The starting design is a 64-residue minibinder that lays two helices against a DUF1801 domain-containing protein from Sneathiella, covering a mostly helical patch near the target's N-terminus.

Target sequence: MPQYQIENLDIAALYQSYPQNVRHQLLSIRHTIFELSDSSDEIGDIHETLKWGYPSYETKRPKTGTPIRLQWLPKKSQYGVFVHCQTDLIARFRQDHPEQEVDKNRGILFSEKADCPKETIQNFLYQALTYHKSKDNHLSLK

Starting binder: MSEESEREREKEAAIRALARQILTMFQQLDYLIFNGLIKNPEEERRLEKQLQELWERYRRAVRQ

Modelled complex:
């Protein structure tokens, strides 16, 4: 069973610094990102880095989607899944999930003590990871 | 080859070994949590404390 090892010590340190539930939820989301790439030919390889102090997940070889950032927001007692604000991903998500708190056009927010809805997040992550391919597929008429 | 150069190599090797131990233990803990294999909160706390002790050793080794 793939474990998707963290290879960057600074990223491991960051996740370890999070409150326990936040760490469990964000690492579960991280597992889903890697699992989606393993299970879909539409998603490029996942490249894990730090961007401005946050774990960032990009697709490469090929680049199929937009970067995803996973963040703890201690001042708000929240954690979240973030994408580039110029995408329409959050706008689409809000239409389907109007009760879910979002951060403008860049993130989905959860209370520190709440579990994220697994299927809902998996669908959002898939859209982000195929963002450039789904735009092409949407325009393609056959 | 000087004694200082050899000591620096030994220090770097120890730091790399600690880093590998930290990443291995982090991955083991993540695997247990993700697969629901932690039986009680005290077990998770013990593993987290062991990982914190490795981090303390790592930070001390880097600061020398």
């Amino acid at each position: 069973m793939p474990q998707y090892q963290i290879e960057n010590l600074d990223i491991a340190a960051l996740y370890q610094s999070y409150p326990q539930n936040v760490r469990h939820q964000l690492l579960s989301i991280r597992h889903t990102i890697f699992e989606l790439s393993d299970s879909s030919d539409e998603i490029g390889d996942i490249h894990e880095t730090l961007k401005w102090g946050y774990p960032s997940y990009e697709t490469k070889r090929p680049k199929t989607g937009t970067p995803i950032r996973l963040q703890w927001l201690p001042k708000k007692s929240q954690y979240g899944v973030f994408v580039h604000c110029q995408t329409d991903l959050i706008a689409r998500f809000r239409q389907d999930h109007p009760e879910q708190e979002v951060d403008k056009n860049r993130g989905i927010l959860f209370s520190e003590k709440a579990d994220c809805p697994k299927e809902t997040i998996q669908n959002f992550l898939y859209q982000a990871l195929t963002y450039h391919k789904s735009k092409d597929n949407h325009l393609s008429l056959k | 080859m000087s004694e200082e150069s050899e000591r620096e190599r030994e220090k770097e090797a120890a730091i790399r070994a600690l880093a590998r131990q930290i990443l291995t233990m982090f991955q083991q803990l993540d695997y247990l949590i993700f697969n629901g294999l932690i039986k009680n909160p005290e077990e998770e706390r013990r593993l987290e404390k062991q990982l914190q002790e490795l981090w303390e050793r790592y930070r001390r080794a880097v600061r020398q």

From the binder's first helix, Phe26 reaches in among the target's Ile6, Ala12, Tyr15, Gln16 and Leu27. The binder's Ala19, Ile22 and Leu23 gather around the target's Leu9, joined by Trp55 and Tyr58 from the second helix. That helix also supplies Glu44 and Glu48, which make polar contacts with the target's Gln20, Arg23 and His24. All structures and binding changes here come from a model that judges predicted interfaces, and none is measured.

Round 1 makes the change F26H, and the calculation strongly disfavors it. Phenylalanine touches five target residues, while with histidine the model cannot place the binder reliably. Histidine keeps a flat ring but is smaller and more polar, probably a poor match for this largely nonpolar spot.

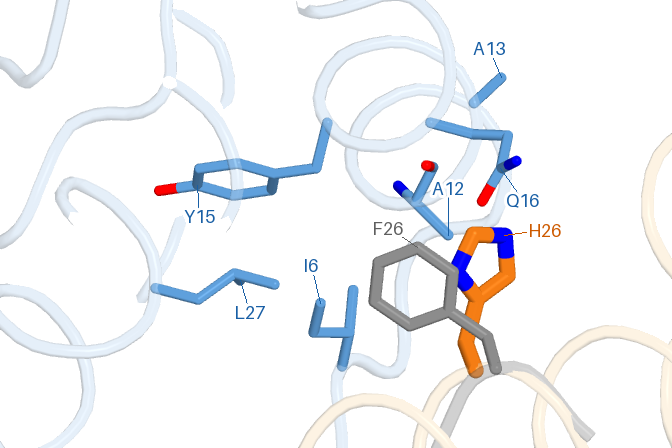
F26H near the target's Ile6, Tyr15 and Leu27, with the old side chain gray, the new one orange and target residues blue. Only one of the repeated predictions is pictured each time, with dashes for its possible hydrogen bonds; the text counts only contacts that most of the models share.

Round 2 combines A19W/F26I/D30S, with a large negative predicted effect. No dependable binding position emerges. The changes add bulk beside the target's Leu9, remove the ring at binder position 26 and shorten an aspartate that only grazes the target's Leu27. Any of them could contribute.

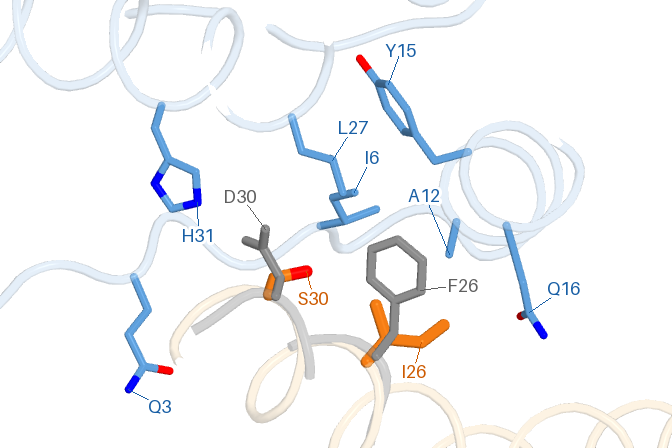
F26I/D30S laid onto the earlier design's pose, near the target's Ile6, Tyr15, Leu27 and His31.

L51D, in round 3, is heavily disfavored by the calculation. The leucine, on the binder's second helix, rests against the target's Gln16, and with aspartate the docking becomes uncertain. A short, charged side chain likely gives up that cover and is costly to shield from water.

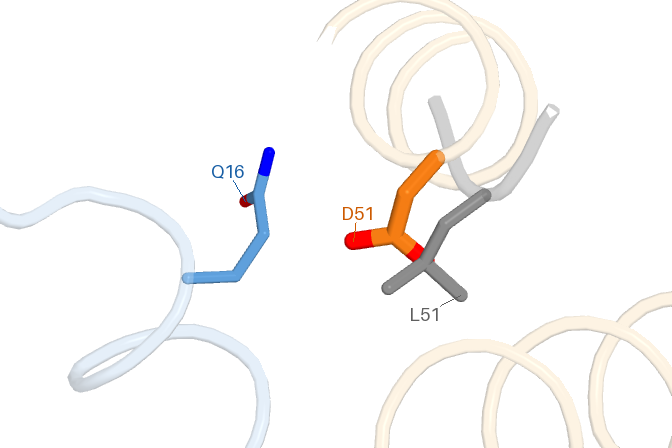
L51D beside the target's Gln16.

Round 4 tries F34L, and the predicted effect is strongly negative. The binder's Phe34 lies against the target's Ser28 and His31, and the leucine variant has no trustworthy placement. The contacts do not explain why such a mild substitution costs so much.

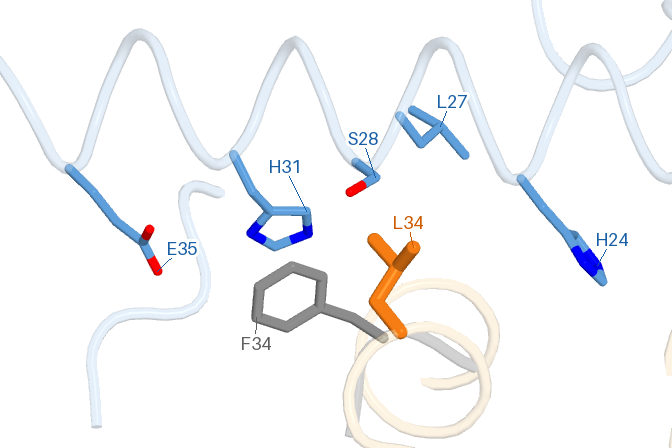
F34L laid onto the earlier design's pose, near the target's Leu27, Ser28 and His31.

In round 5, I22V/F26G/Y58F is sharply disfavored, and the model finds no convincing complex. Two changes trim side chains that touch the target's Leu9, while glycine removes the binder's Phe26 side chain and tends to weaken a helix. Glycine is the natural suspect, though it is not tested alone.

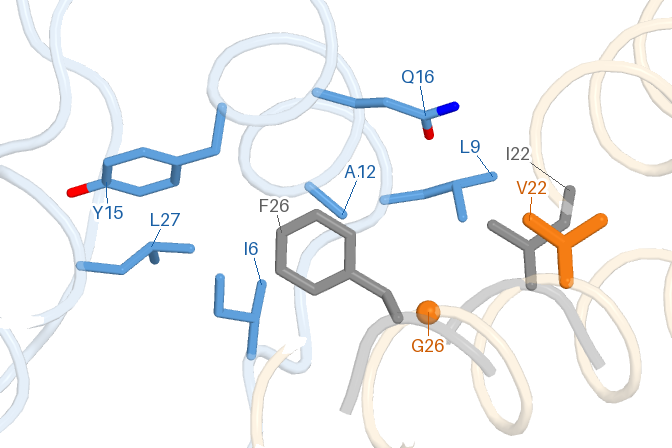
I22V/F26G laid onto the earlier design's pose, near the target's Ile6, Leu9, Tyr15 and Leu27.

Round 6 brings L29Y, which the calculation favors. The leucine, on the binder's first helix, has no lasting contact with the target. Tyrosine reaches the target's Arg23, lying against it and forming a hydrogen bond. A ring tipped with a hydroxyl suits arginine's long, polar-ended side chain, and this seems to outweigh a lost hydrogen bond between the binder's Glu44 and the target's Gln20. L29Y joins the running best.

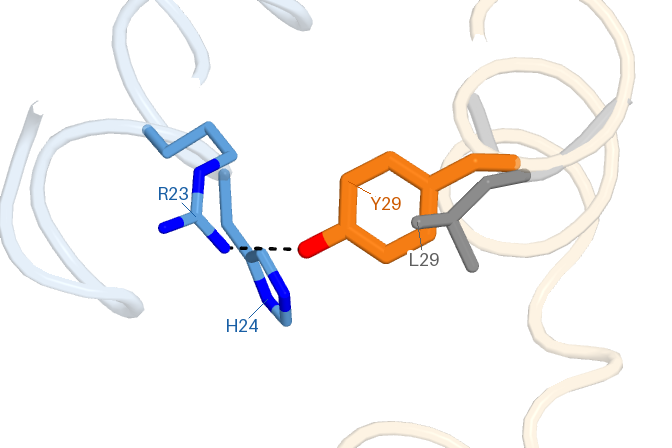
L29Y beside the target's Arg23 and His24.

For F26W/Q52S/W55V in round 7, the predicted effect is large and negative. The binder's position becomes unreliable. The larger ring may crowd the space around its residue 26, but valine also replaces a tryptophan that touches the target's Leu9 and Ala13 and hydrogen-bonds to Gln16. Serine replaces a glutamine that only skims that same Gln16. These effects cannot be separated.

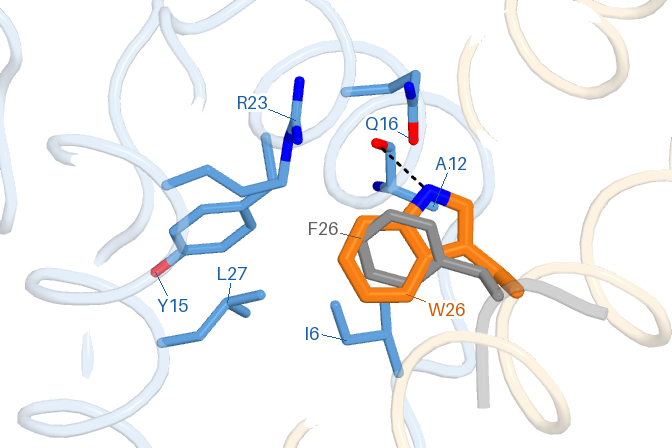
F26W near the target's Ile6, Tyr15, Arg23 and Leu27.

The calculation strongly disfavors round 8's E48S. The binder's glutamate forms a salt bridge with the target's Arg23, whereas serine merely brushes the target's Gln16. Losing both the reach and the negative charge is the likely cost.

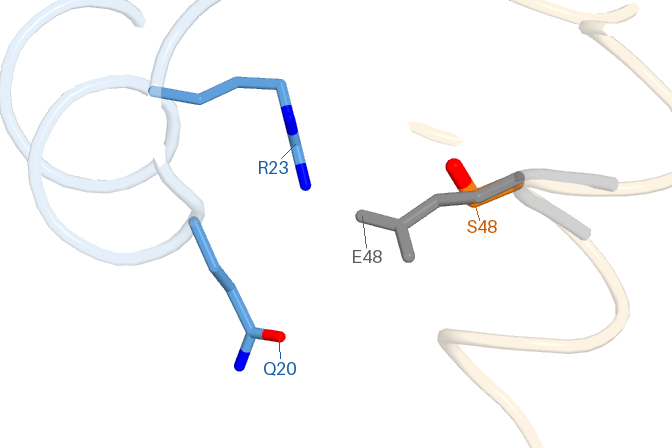
E48S near the target's Gln20 and Arg23.

Round 9 shortens a first-helix side chain with Q27N, and the predicted effect is positive. Glutamine touches and hydrogen-bonds to the target's Gln5. Asparagine sits against both Gln5 and Ile6 and bonds to the backbone of Ile6 instead. The shorter amide may fit this target loop more closely, with the backbone offering a steadier partner than a flexible side chain. Q27N is carried forward.

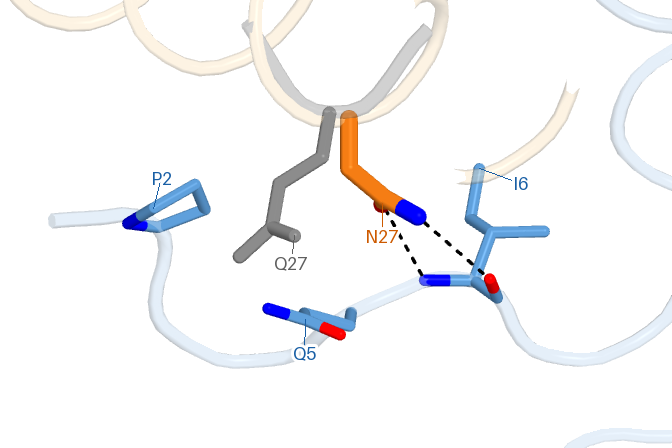
Q27N beside the target's Pro2, Gln5 and Ile6.

Round 10, Q28Y/D30Y/F34D, is about neutral in the calculation and is not kept. The binder's Tyr28 stays on the fringe. Its Asp30 had touched the target's Leu27 and bonded to His31, while Tyr30 spreads across the target's Pro2, Ile6, Leu27 and Arg30, hydrogen-bonding to Arg30 and the Leu27 backbone. The binder's Asp34 still meets the target's His31, but its Asn27 no longer lies against Ile6. Gains and losses may be cancelling.

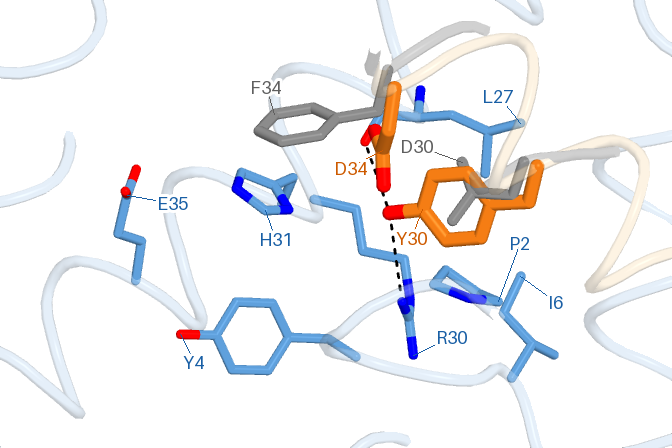
D30Y/F34D near the target's Ile6, Leu27, Arg30 and His31.

R7K, in round 11, leaves the prediction essentially unchanged. Neither side chain makes steady contact with the target from this early position in the first helix, and the charge is conserved. Arginine stays.

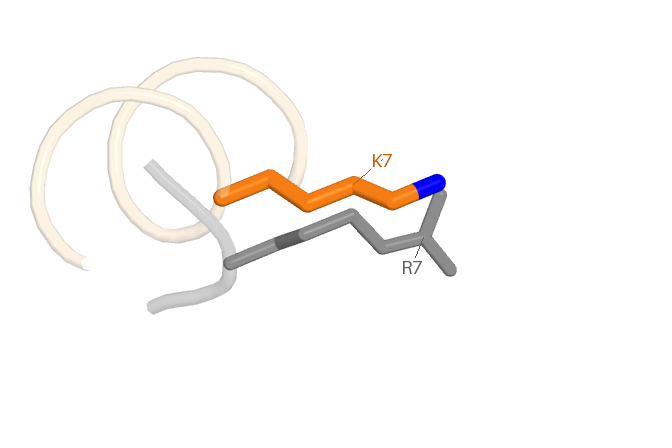
R7K, with no target residue close enough to be drawn.

Round 12 tests Q28M, which is neither favored nor disfavored. Glutamine and methionine both just skim the target's Pro2, so polarity probably matters little at this edge. The running best stands.

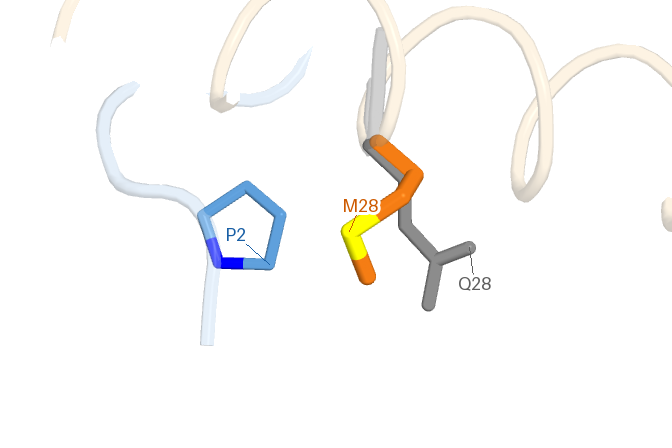
Q28M near the target's Pro2.

With I22L in round 13, the predicted effect is negligible. Leucine meets the target's Leu9 as isoleucine does, although the binder's Ala19 loses touch with it. The exact branching seems unimportant, and isoleucine is retained.

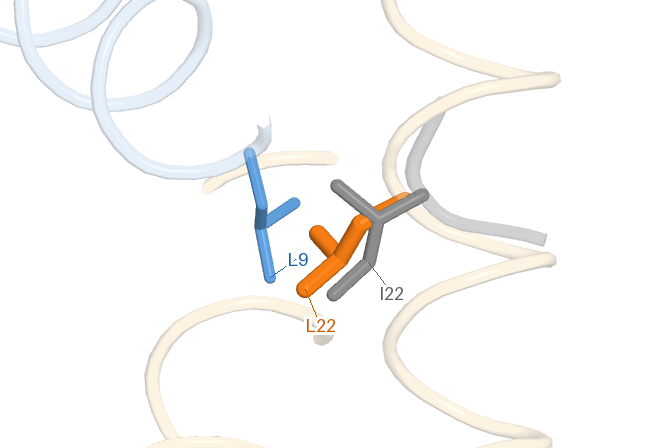
I22L beside the target's Leu9.

Round 14 takes Y58F by itself, and the calculation is indifferent. Either ring rests on the target's Leu9, suggesting that the hydroxyl adds little. The change is not adopted.

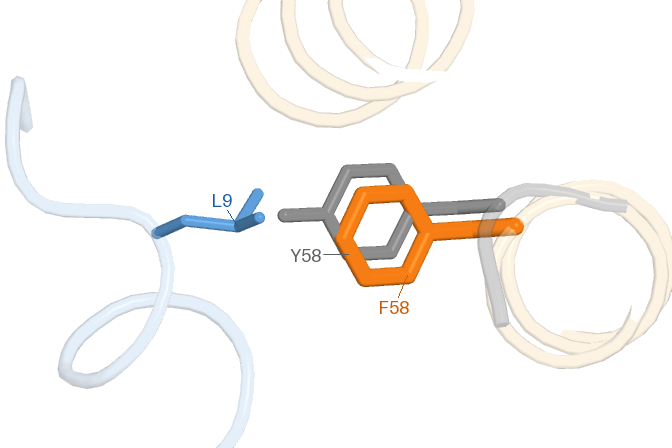
Y58F beside the target's Leu9.

F26L/Y31H/E44D, in round 15, has a strongly negative predicted effect. The model cannot settle on a placement. Besides replacing the binder's Phe26, the changes shrink a ring lying on the target's Met1 and Pro2 and shorten the glutamate that bonds to the target's His24. The damage may be shared.

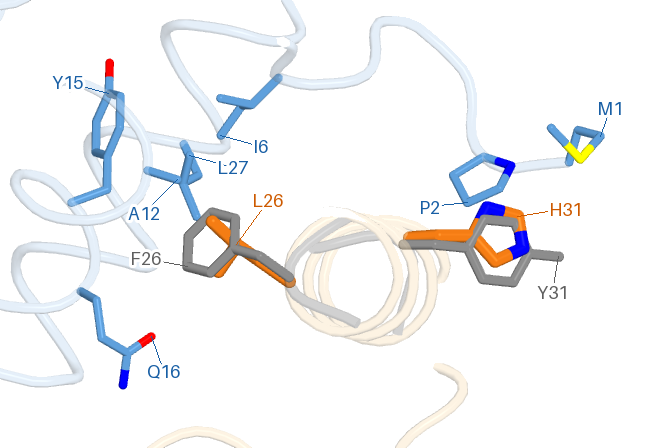
F26L/Y31H near the target's Met1, Pro2, Ile6, Tyr15 and Leu27.

Round 16 tries I22M, and the prediction hardly moves. Methionine keeps the contact with the target's Leu9. The binder's Leu23 gains a contact with the target's Ile6, while its Ala19 leaves Leu9 and its Trp55 loses the bond to Gln16. This looks like an even trade, and isoleucine remains.

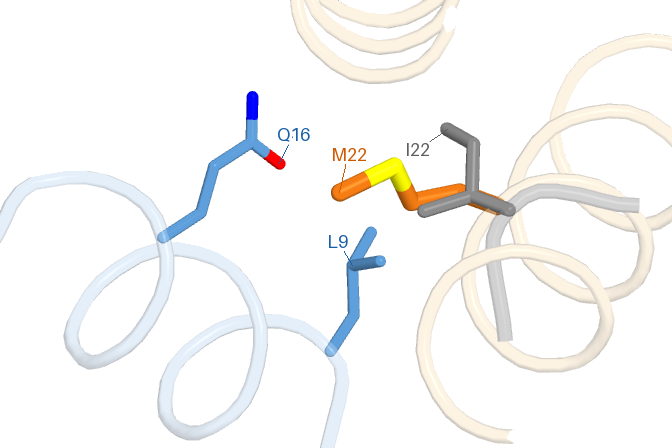
I22M near the target's Leu9 and Gln16.

Round 17 changes the second helix with Q52D/W55I/Y58H, and the calculation favors the set. The binder's Asp52 hydrogen-bonds to the target's Gln16, which glutamine only grazed. Ile55 lies against the target's Ala13 and Gln16, giving up tryptophan's Leu9 contact and Gln16 bond, and His58 takes over tyrosine's place on Leu9.

Elsewhere, the binder's Glu44 regains its bond to the target's Gln20, Glu48 adds a backbone hydrogen bond with Gln16, and Leu23 reaches Ile6, while Ala19 leaves Leu9. A smaller residue at 55 may let the helix settle closer, but no single change can take the credit. All three enter the running best.

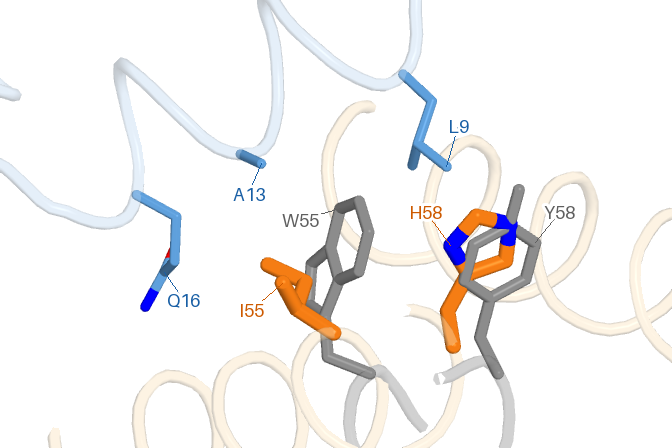
W55I/Y58H near the target's Leu9, Ala13 and Gln16.

In round 18, L23I/F34I/L51M has little net predicted effect and is set aside. The binder's Ile23 keeps the target's Leu9 but loses Ile6 and Glu7. Its Ile34 adds the target's Leu27 and Ser28 to the His31 contact, while its Asp30 stops lying against His31. Met51 covers the target's Gln16 as leucine did. Contact seems to be redistributed rather than gained.

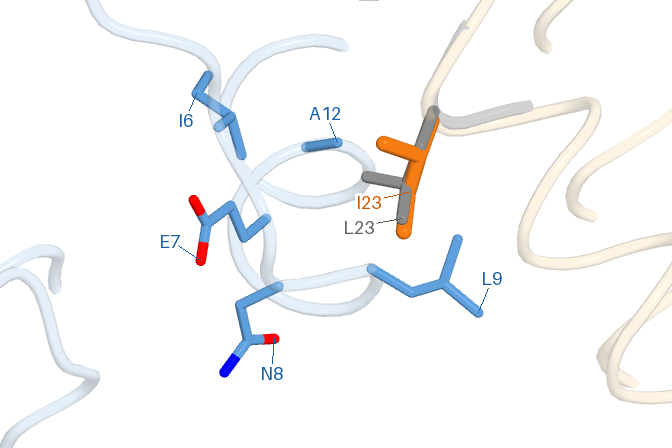
L23I near the target's Ile6, Glu7 and Leu9.

The best design overall comes from round 17 and carries Q27N/L29Y/Q52D/W55I/Y58H. The calculation strongly favors it over the start and is confident of its interface.

Final binder: MSEESEREREKEAAIRALARQILTMFNQYDYLIFNGLIKNPEEERRLEKQLDELIERHRRAVRQ

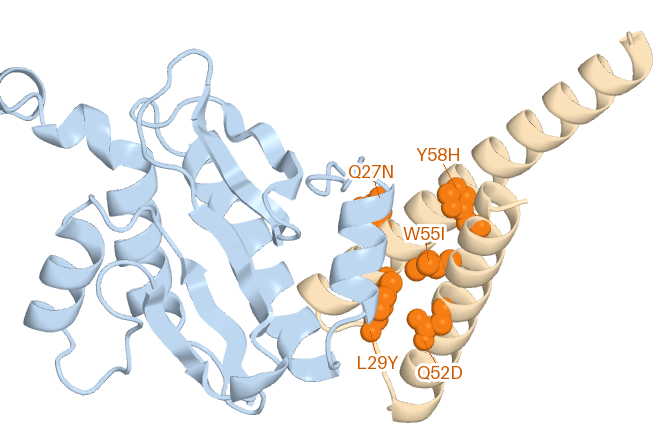
The final complex, with the target pale blue, the binder pale orange and side chains that differ from the start as orange spheres.

For this target, the predictions favor phenylalanine at binder position 26, among the target's Ile6, Ala12, Tyr15, Gln16 and Leu27. Every variant replacing it fares far worse, though only histidine is tested alone. Around that core they favor well-placed polar partners: Glu48 and Tyr29 for the target's Arg23, and Asn27 for the backbone of its Ile6. The binder's Glu44 also bonds to the target's Gln20 and His24, but its contribution is never isolated.

Beside the target's Gln16, the predictions favor a nonpolar residue at binder position 51, along with Asp52, Ile55 and His58 as a group. The target's Leu9 is less particular, accepting isoleucine, leucine or methionine at binder position 22 and several rings at 58. Conservative or fringe changes at binder positions 7 and 28 offer no predicted gain.

The changes to avoid are replacing the binder's Phe26, cutting Glu48 back to serine and putting aspartate at 51. Phe34 is safest left in place, since leucine alone is strongly disfavored even though aspartate and isoleucine are tolerated alongside other changes.